Client: What surface does the binder cover on this target, a LytTR family DNA-binding domain-containing protein from Pseudomonas?

The target sequence is: MDGITCTKGRGKPQQLPLSAFCYFKADSKYVVGFDDGGQEYLMGHLTTLKTLKDAHPELVATHRSYLAARPITAVEKAWGGGLFAKGDNFQIPISRRYAPAIRALARQN

The starting antibody Fv is: VH: EVQLVESGGGLVQPGGSLRLSCAASGFTFSRYYMHWVRQAPGKGLEWVAATDPSDGSATYADSVKGRFTISADTSKNTAYLQMNSLRAEDTAVYYCARAGGASPLYLDYWGQGTLVTVSS VL: DIQMTQSPSSLSASVGDRVTITCRASQSVSNFLAWYQQKPGKAPKLLIYSASRLQSGVPSRFSGSRSGTDFTLTISSLQPEDFATYYCQQSYSWMTFGQGTKVEIK

In silico complex, binder last:
Amino acid sequence: MDGITCTKGRGKPQQLPLSAFCYFKADSKYVVGFDDGGQEYLMGHLTTLKTLKDAHPELVATHRSYLAARPITAVEKAWGGGLFAKGDNFQIPISRRYAPAIRALARQN
Amino acid sequence: EVQLVESGGGLVQPGGSLRLSCAASGFTFSRYYMHWVRQAPGKGLEWVAATDPSDGSATYADSVKGRFTISADTSKNTAYLQMNSLRAEDTAVYYCARAGGASPLYLDYWGQGTLVTVSS
Amino acid sequence: DIQMTQSPSSLSASVGDRVTITCRASQSVSNFLAWYQQKPGKAPKLLIYSASRLQSGVPSRFSGSRSGTDFTLTISSLQPEDFATYYCQQSYSWMTFGQGTKVEIK
């Protein structure tokens, strides 16, 4: 697949490879991609986590509001018992219903 | 420009209560974890609590669990720390900070802090 | 919990010196380690994230590295504005800071 169309701040639309992103987060009406340094990239107005995952099957849902864009290599508790999916330069929350699948996936990586 | 401004610090007696505020600007508040980190005079940094403003989830250090409550109001872009049953060892400068990147890995922006003194 | 032990607790150095500060984790924290600089009376400032990645706007004289559970912050040529206390922080499990290393300019 070609790159992902996104916008940084008020800049022009650009194309970035999927590998530029650590994860995607849904924010009310928008989806935002985050890179290693925490830079936000706004997806198009019609983009949802579902449409992203449909277009990029390698993306992994960990939570209603999160997709991991890089391999998940560990599942660990964080502060006060919440579960986080961990990989290269990211950790994002795991909702309870996704936990068994994400644990299995982490063992393969 | 990302800015975090703490307020609400002051002098309080042991057993008392205090509410700290962290007014945020320059970023979409609901997208980032917010943290409180404290520093006792002449001492190092101690993580206190974190919240995800998007769903209201919260986590606490063992030293404050049950006494402190972190919260956020997305309509006001403000995080709060309600501190109850205060003790002398809670005396510190309290910083609010934003998680950067893949949360919660590191704290990329910090406020200037607000001093809480717990003394009889 | 994971303990982060910094060494030395303090050091004195001259402008232009190469300064090395170490931080040891009590167990593996992967690359989930950051370095912060704190000047007197100021809030901490993020320098290094993910053990070795330089935060935007931080001078290239700062670098970080990892060997197992040992992490190093290096200042290749100390400048007058580098007088500060430096903290490491892990975020693999909870968020734990080292006790700090104070760097004094001679």

Consultant: A patch of strands and loops that mixes aromatic, charged and glycine residues. Every structure and outcome here is computed, and none is measured. Numbering runs sequentially along each chain rather than by an antibody scheme. H: and L: mark the binder's heavy and light chains, and residues without a prefix are the target's. Each trial modifies the incumbent, the best design so far.

Client: What do H:S103T, L:S91G and L:Y92N do together?

Consultant: Computed binding goes down, so the start remains the incumbent. Neither design has a reliable placement on the target, so contacts cannot explain the difference.

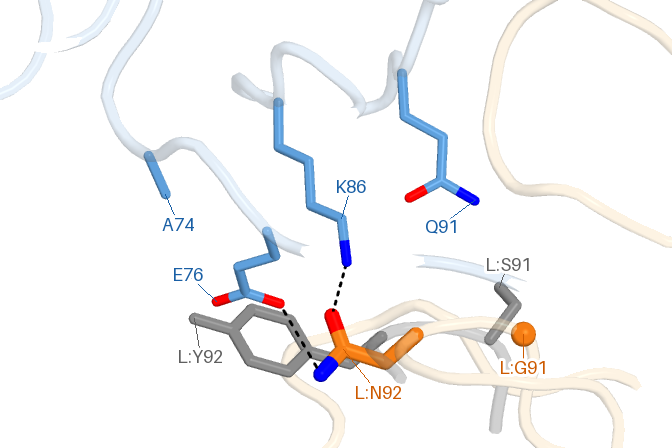
L:Y92N and L:S91G near Glu76, Lys86 and Gln91, with old side chains gray, new ones orange and target residues blue. Each close-up shows one of several predicted models, with close polar atoms joined by dashes; a bond that most other predictions lack is treated as absent in the text.

Client: And L:S91G alone?

Consultant: It is inferior by the score and is dropped. The pose is still uncertain, leaving no structural explanation.

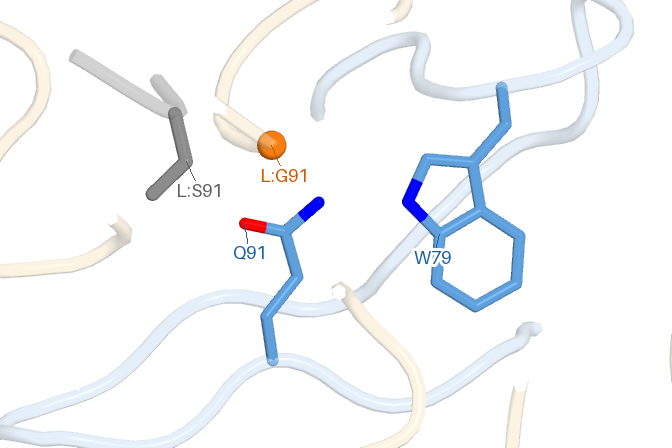
L:S91G with Trp79 and Gln91.

Client: What about H:L105G, L:S50G and L:Y92N?

Consultant: This set is predicted to bind better and becomes the incumbent. A credible pose appears, in which L:Asn92 in CDR-L3 hydrogen-bonds to Lys86 through both backbone and side chain. L:Gly50 only grazes Asn89, and H:Gly105 has no lasting contact. Removing two side chains may let the loops settle, but no single change can take the credit.

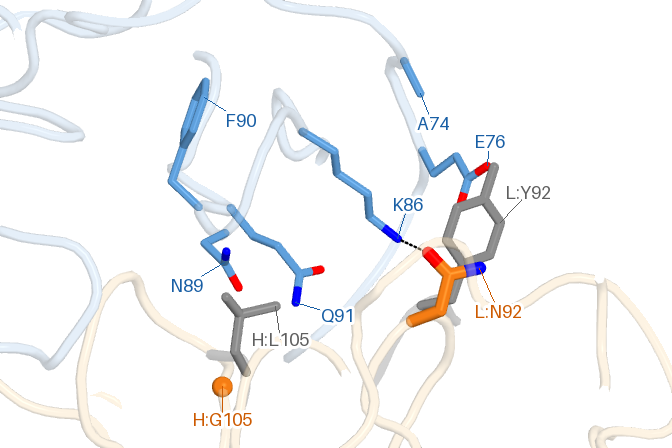
L:Y92N and H:L105G with Lys86, Asn89, Phe90 and Gln91.

Client: How does H:G100L fare?

Consultant: It is predicted to be highly advantageous and is carried forward. Glycine at this CDR-H3 position hardly reaches Gly38, whereas leucine lies against both Gly37 and Gly38. Glycines leave their backbone accessible, and an aliphatic side chain plausibly covers it well. Nearby, H:Ala102 gains a backbone hydrogen bond to Tyr23 and contact with Phe34. H:Thr59 also meets Gly80, although H:Pro104 leaves Gln91.

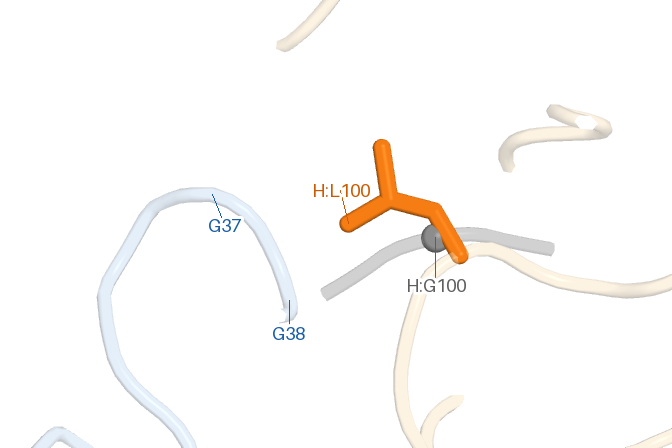
H:G100L beside Gly37 and Gly38.

Client: What comes of H:R31Y, L:N92K and L:W94V?

Consultant: Computed binding falls steeply, and the pose becomes unreliable. In the incumbent, H:Arg31 in CDR-H1 forms salt bridges with Asp27 and Glu40, L:Asn92 bonds to Lys86, and L:Trp94 rests on Ala78, Trp79 and Gly80. Tyrosine cannot supply arginine's charge, and lysine may repel Lys86, but this trial does not separate the causes.

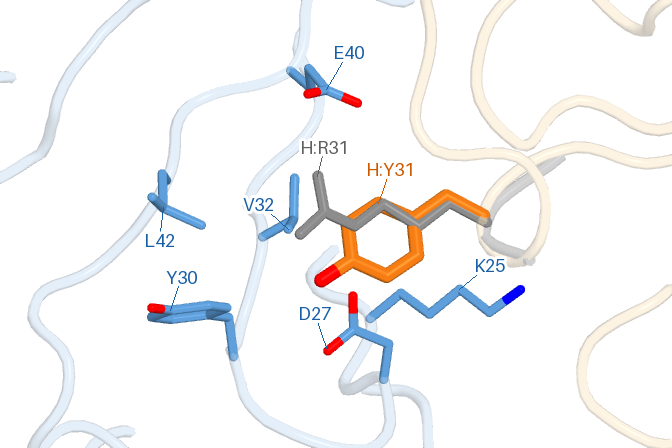
H:R31Y laid onto the incumbent's pose, near Asp27, Val32 and Glu40.

Client: And H:R31K with H:S54W and H:D55Y?

Consultant: The variant is predicted to bind far worse, again with no dependable placement. Lysine keeps the charge but may not span two acids as arginine does. In CDR-H2, H:Ser54 only brushes Lys25 and H:Asp55 has no stable partner, so there is little to lose there, though two large aromatics might not fit.

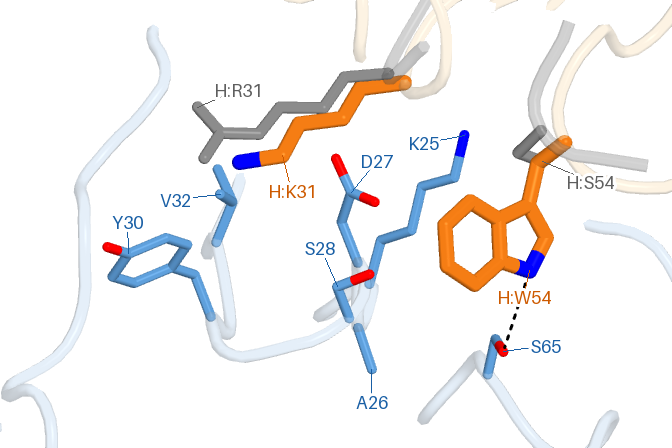
H:R31K and H:S54W with Lys25, Asp27, Val32 and Ser65.

Client: What does H:S54H do by itself?

Consultant: It is predicted to be damaging, so serine stays. Histidine extends the faint Lys25 contact to Ala26 and Ser65 without gripping any of them, while H:Ala102 loses its backbone hydrogen bond to Tyr66. The larger ring may nudge the binder out of position.

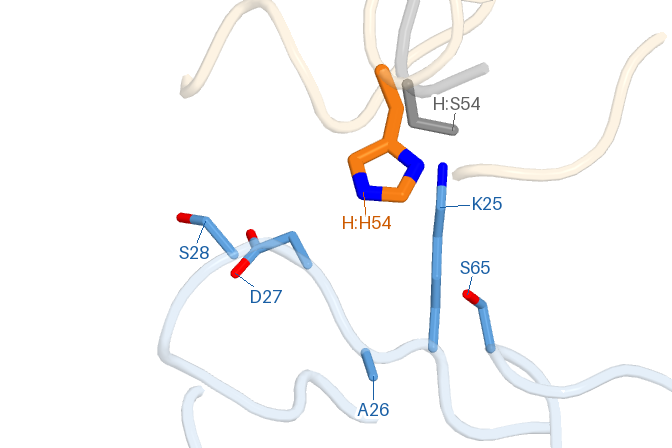
H:S54H near Lys25, Ala26 and Ser65.

Client: How about H:L100Y with L:Y49F?

Consultant: The pair is far inferior by the score. H:Tyr100 still covers Gly37 and Gly38 and adds a hydrogen bond to the Gly37 backbone, and framework residue L:Phe49 keeps its contact with Gly37. However, H:Ala102 loses Phe34 and its bond to Tyr66, and H:Thr59 loses its bond to Gly80. A local gain seems to come at a wider cost.

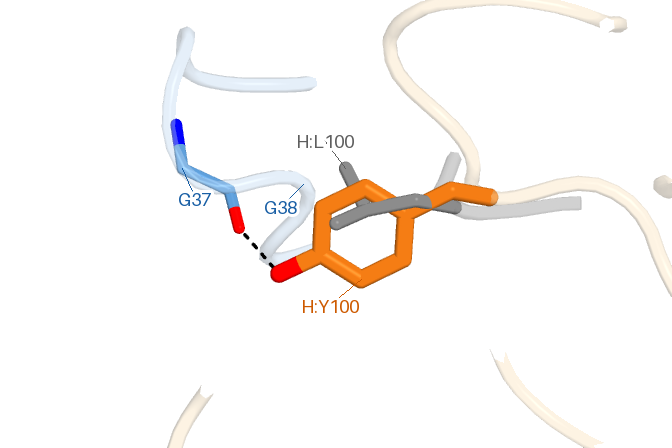
H:L100Y with Gly37 and Gly38.

Client: What happens with H:T59R, H:A102S and L:F32Y?

Consultant: Computed binding goes down sharply. H:Thr59 in CDR-H2 hydrogen-bonds to the backbones of Trp79 and Gly80, while arginine merely leans on Trp79. H:Ser102 gives up alanine's contacts with Tyr23, Lys25, Phe34 and Tyr66 for bonds to the Asp36 and Gln91 backbones, suggesting that CDR-H3 shifts. In CDR-L1, L:Tyr32 gains a bond to Gly87 but loses Phe90. Any of these could contribute.

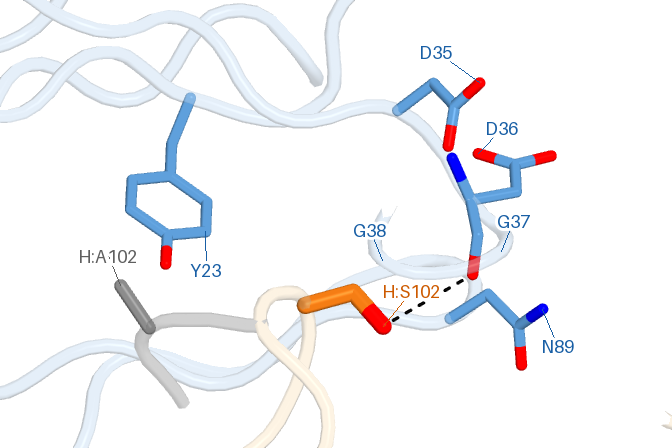
H:A102S near Tyr23, Asp36 and Gly37, with the old binder laid onto the new pose.

Client: And H:S103L?

Consultant: That change is predicted to be severely damaging. Serine sits against Tyr23 and hydrogen-bonds to the Gln91 backbone. Leucine has no hydroxyl and lies against Asn89 and Phe90 instead. The bond from H:Ala102 to Tyr66 goes too, as does the contact of H:Pro104 with Phe84. The position appears to need a small polar side chain.

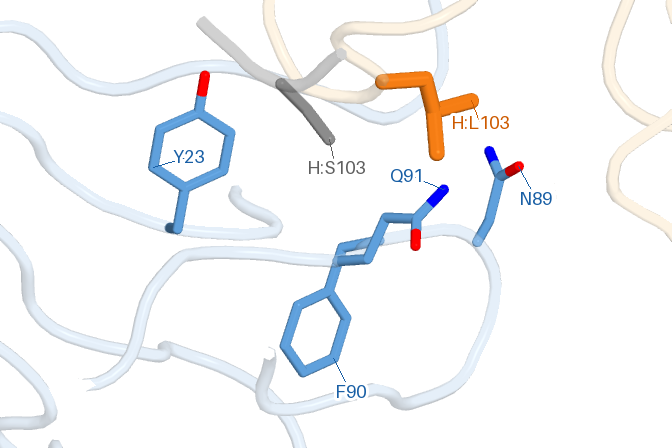
H:S103L among Tyr23, Asn89, Phe90 and Gln91.

Client: What is the effect of H:A102I?

Consultant: It is predicted to bind worse. Like serine earlier, isoleucine leaves the site formed by Tyr23, Phe34 and Tyr66 and meets Asp36 and Gln91, while H:Gly101 takes over the bond to Tyr23. Since polar and hydrophobic replacements shift similarly, the likely limit is room for anything beyond a methyl group.

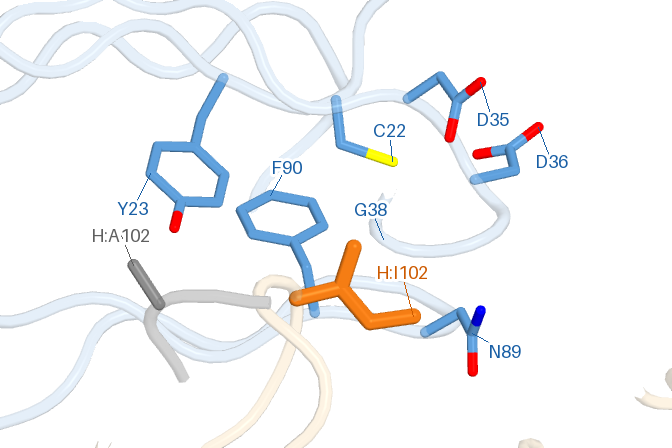
H:A102I near Tyr23, Asp36 and Asn89, with the old binder laid onto the new pose.

Client: What about H:P104I, L:R53S and L:N92Y?

Consultant: By the score, they are much inferior to the incumbent. H:Pro104 nestles against Trp79 and Phe84, whereas isoleucine makes only glancing contacts. Serine in CDR-L2 forfeits the salt bridge from L:Arg53 to Asp36 and the contact with Asn89. L:Tyr92 rests on Glu76 and Lys86 and keeps the backbone bond to Lys86, but lacks asparagine's side-chain bond. These losses cannot be ranked from one trial.

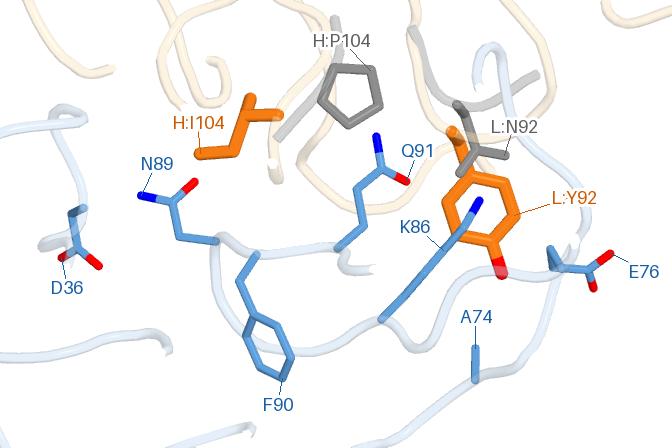
L:N92Y and H:P104I with Asp36, Glu76, Lys86 and Phe90.

Client: And H:S103T, H:Y106E and L:F32H?

Consultant: Together they are predicted to bind much worse. H:Thr103 stays against Tyr23 but misses the Gln91 backbone bond despite having a hydroxyl. H:Glu106 loses tyrosine's light touch on Asn89. L:Phe32 presses against Lys86, Phe90 and Gln91, a patch that the smaller, more polar histidine only skims. H:Leu100 also slips off Gly38.

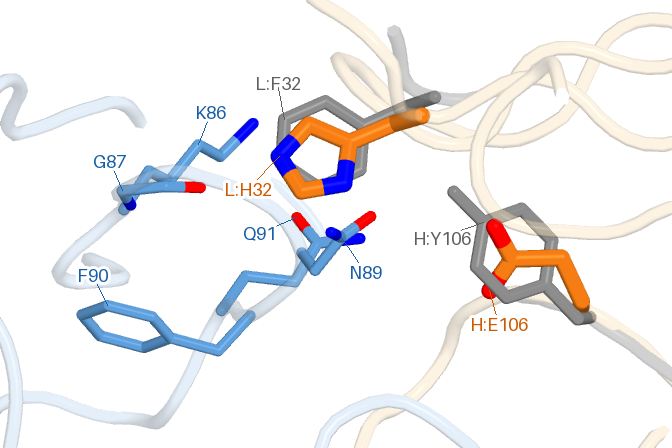
L:F32H and H:Y106E near Lys86, Asn89, Phe90 and Gln91.

Client: How do L:S91G and L:W94Q fare?

Consultant: Computed binding goes up, and both changes enter the incumbent. L:Gly91 keeps the backbone bond to Gln91, which needs no side chain. L:Gln94 scarcely reaches Trp79, giving up tryptophan's broader contact. Elsewhere, H:Pro104 regains Gln91 and H:Ala50 loses Trp79. These contacts do not clearly explain the gain. L:S91G alone is unfavorable in the starting design, so its partner or the new background probably matters.

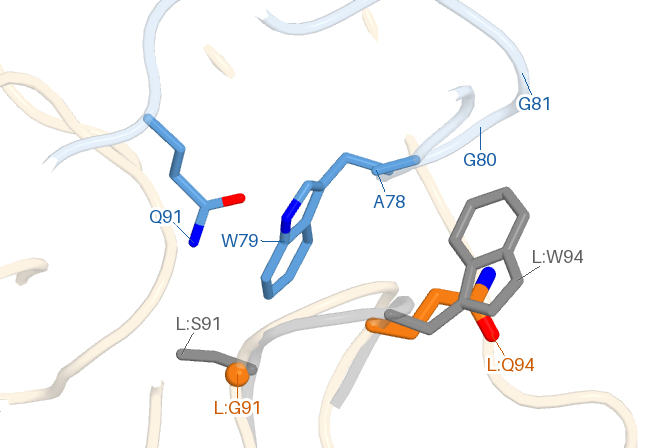
L:W94Q and L:S91G with Ala78, Trp79, Gly80 and Gln91.

Client: What do H:Y106P and L:F32H do?

Consultant: They are predicted to be damaging. In this incumbent H:Tyr106 hydrogen-bonds to Asn89, and proline offers no replacement contact. L:His32 retains Phe90 and Gln91 but loses Lys86 and Asn89. Histidine again covers less than phenylalanine, though neither trial isolates its effect.

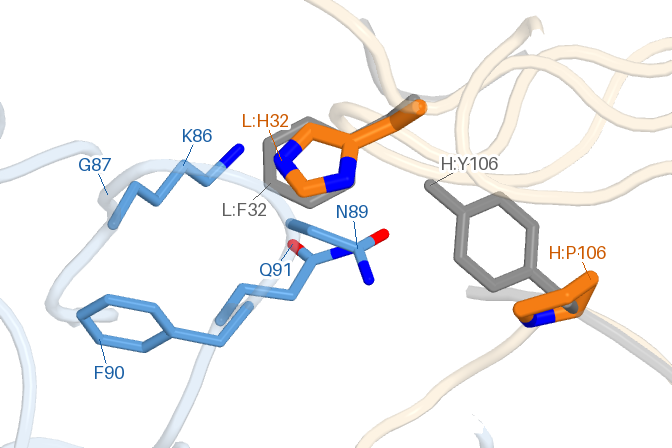
L:F32H and H:Y106P beside Lys86, Asn89, Phe90 and Gln91.

Client: And H:G101H with L:Q94I?

Consultant: Computed binding drops a long way. L:Ile94, like glutamine, only brushes Trp79. H:His101 turns glycine's faint contacts with Phe34 and Gly38 into firm ones and bonds to the Asp36 backbone. Its neighbor H:Ala102, however, loses its packing with Tyr23 and Phe34 and its bond to Tyr66, so the ring may be displacing it.

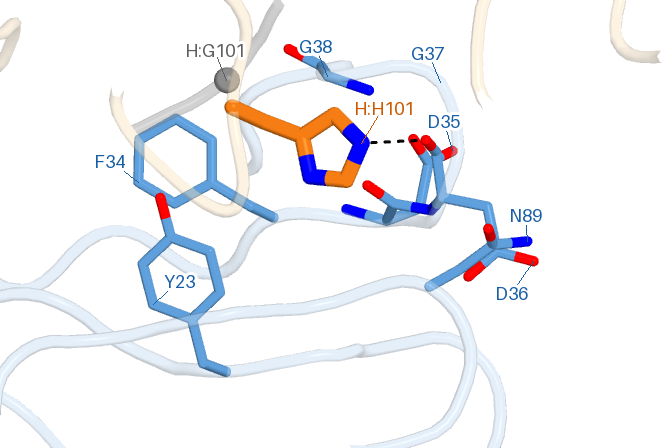
H:G101H among Tyr23, Phe34, Asp36 and Gly38.

Client: What about H:A102D with L:S93G?

Consultant: This pair is far inferior by the score and cannot be placed reliably. Aspartate would bring charge and bulk into alanine's aromatic niche. L:Ser93 bonds backbone to backbone with Trp79; glycine could do the same, but might loosen the loop. Neither change is kept.

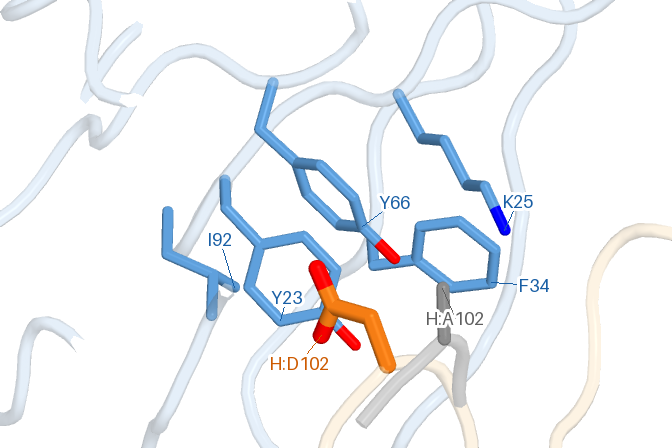
H:A102D laid onto the incumbent's pose, with Tyr23, Lys25, Phe34 and Tyr66.

Client: Which design is best overall?

Consultant: The one carrying H:G100L, H:L105G, L:S50G, L:S91G, L:Y92N and L:W94Q. It is predicted to bind far better than the start, with a confidently modelled interface.

Its sequence is: VH: EVQLVESGGGLVQPGGSLRLSCAASGFTFSRYYMHWVRQAPGKGLEWVAATDPSDGSATYADSVKGRFTISADTSKNTAYLQMNSLRAEDTAVYYCARALGASPGYLDYWGQGTLVTVSS VL: DIQMTQSPSSLSASVGDRVTITCRASQSVSNFLAWYQQKPGKAPKLLIYGASRLQSGVPSRFSGSRSGTDFTLTISSLQPEDFATYYCQQGNSQMTFGQGTKVEIK

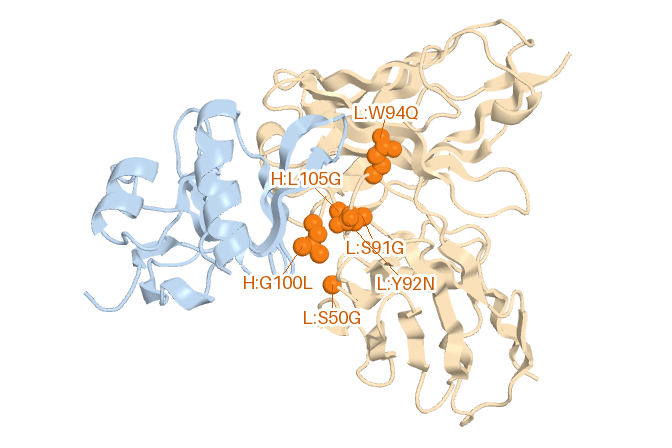
The whole final complex, with the target pale blue, the binder pale orange and side chains that differ from the start as orange spheres.

Client: So what does this target want from a binder?

Consultant: The predictions favor a closely fitted CDR-H3. H:Leu100 covers Gly37 and Gly38, H:Gly101 leaves room, and little H:Ala102 lies on Tyr23 and Phe34 with its backbone bonded to Tyr23 and Tyr66. H:Ser103 offers a hydroxyl to the Gln91 backbone, and H:Pro104 fits against Trp79 and Phe84.

Around that core, where the evidence comes from combined changes, they favor arginines facing acids: H:Arg31 at Asp27 and Glu40, and L:Arg53 at Asp36 and Asp88. They also favor the hydrophobic ring of L:Phe32 on Phe90, and hydrogen bonds from H:Thr59 to the Trp79 loop, L:Asn92 to Lys86 and H:Tyr106 to Asn89.

They disfavor extra bulk at H:Ser54 or from H:Gly101 through H:Ser103, and combinations that remove those arginines. Above all, they caution against gaining a new contact at the expense of those that seat H:Ala102.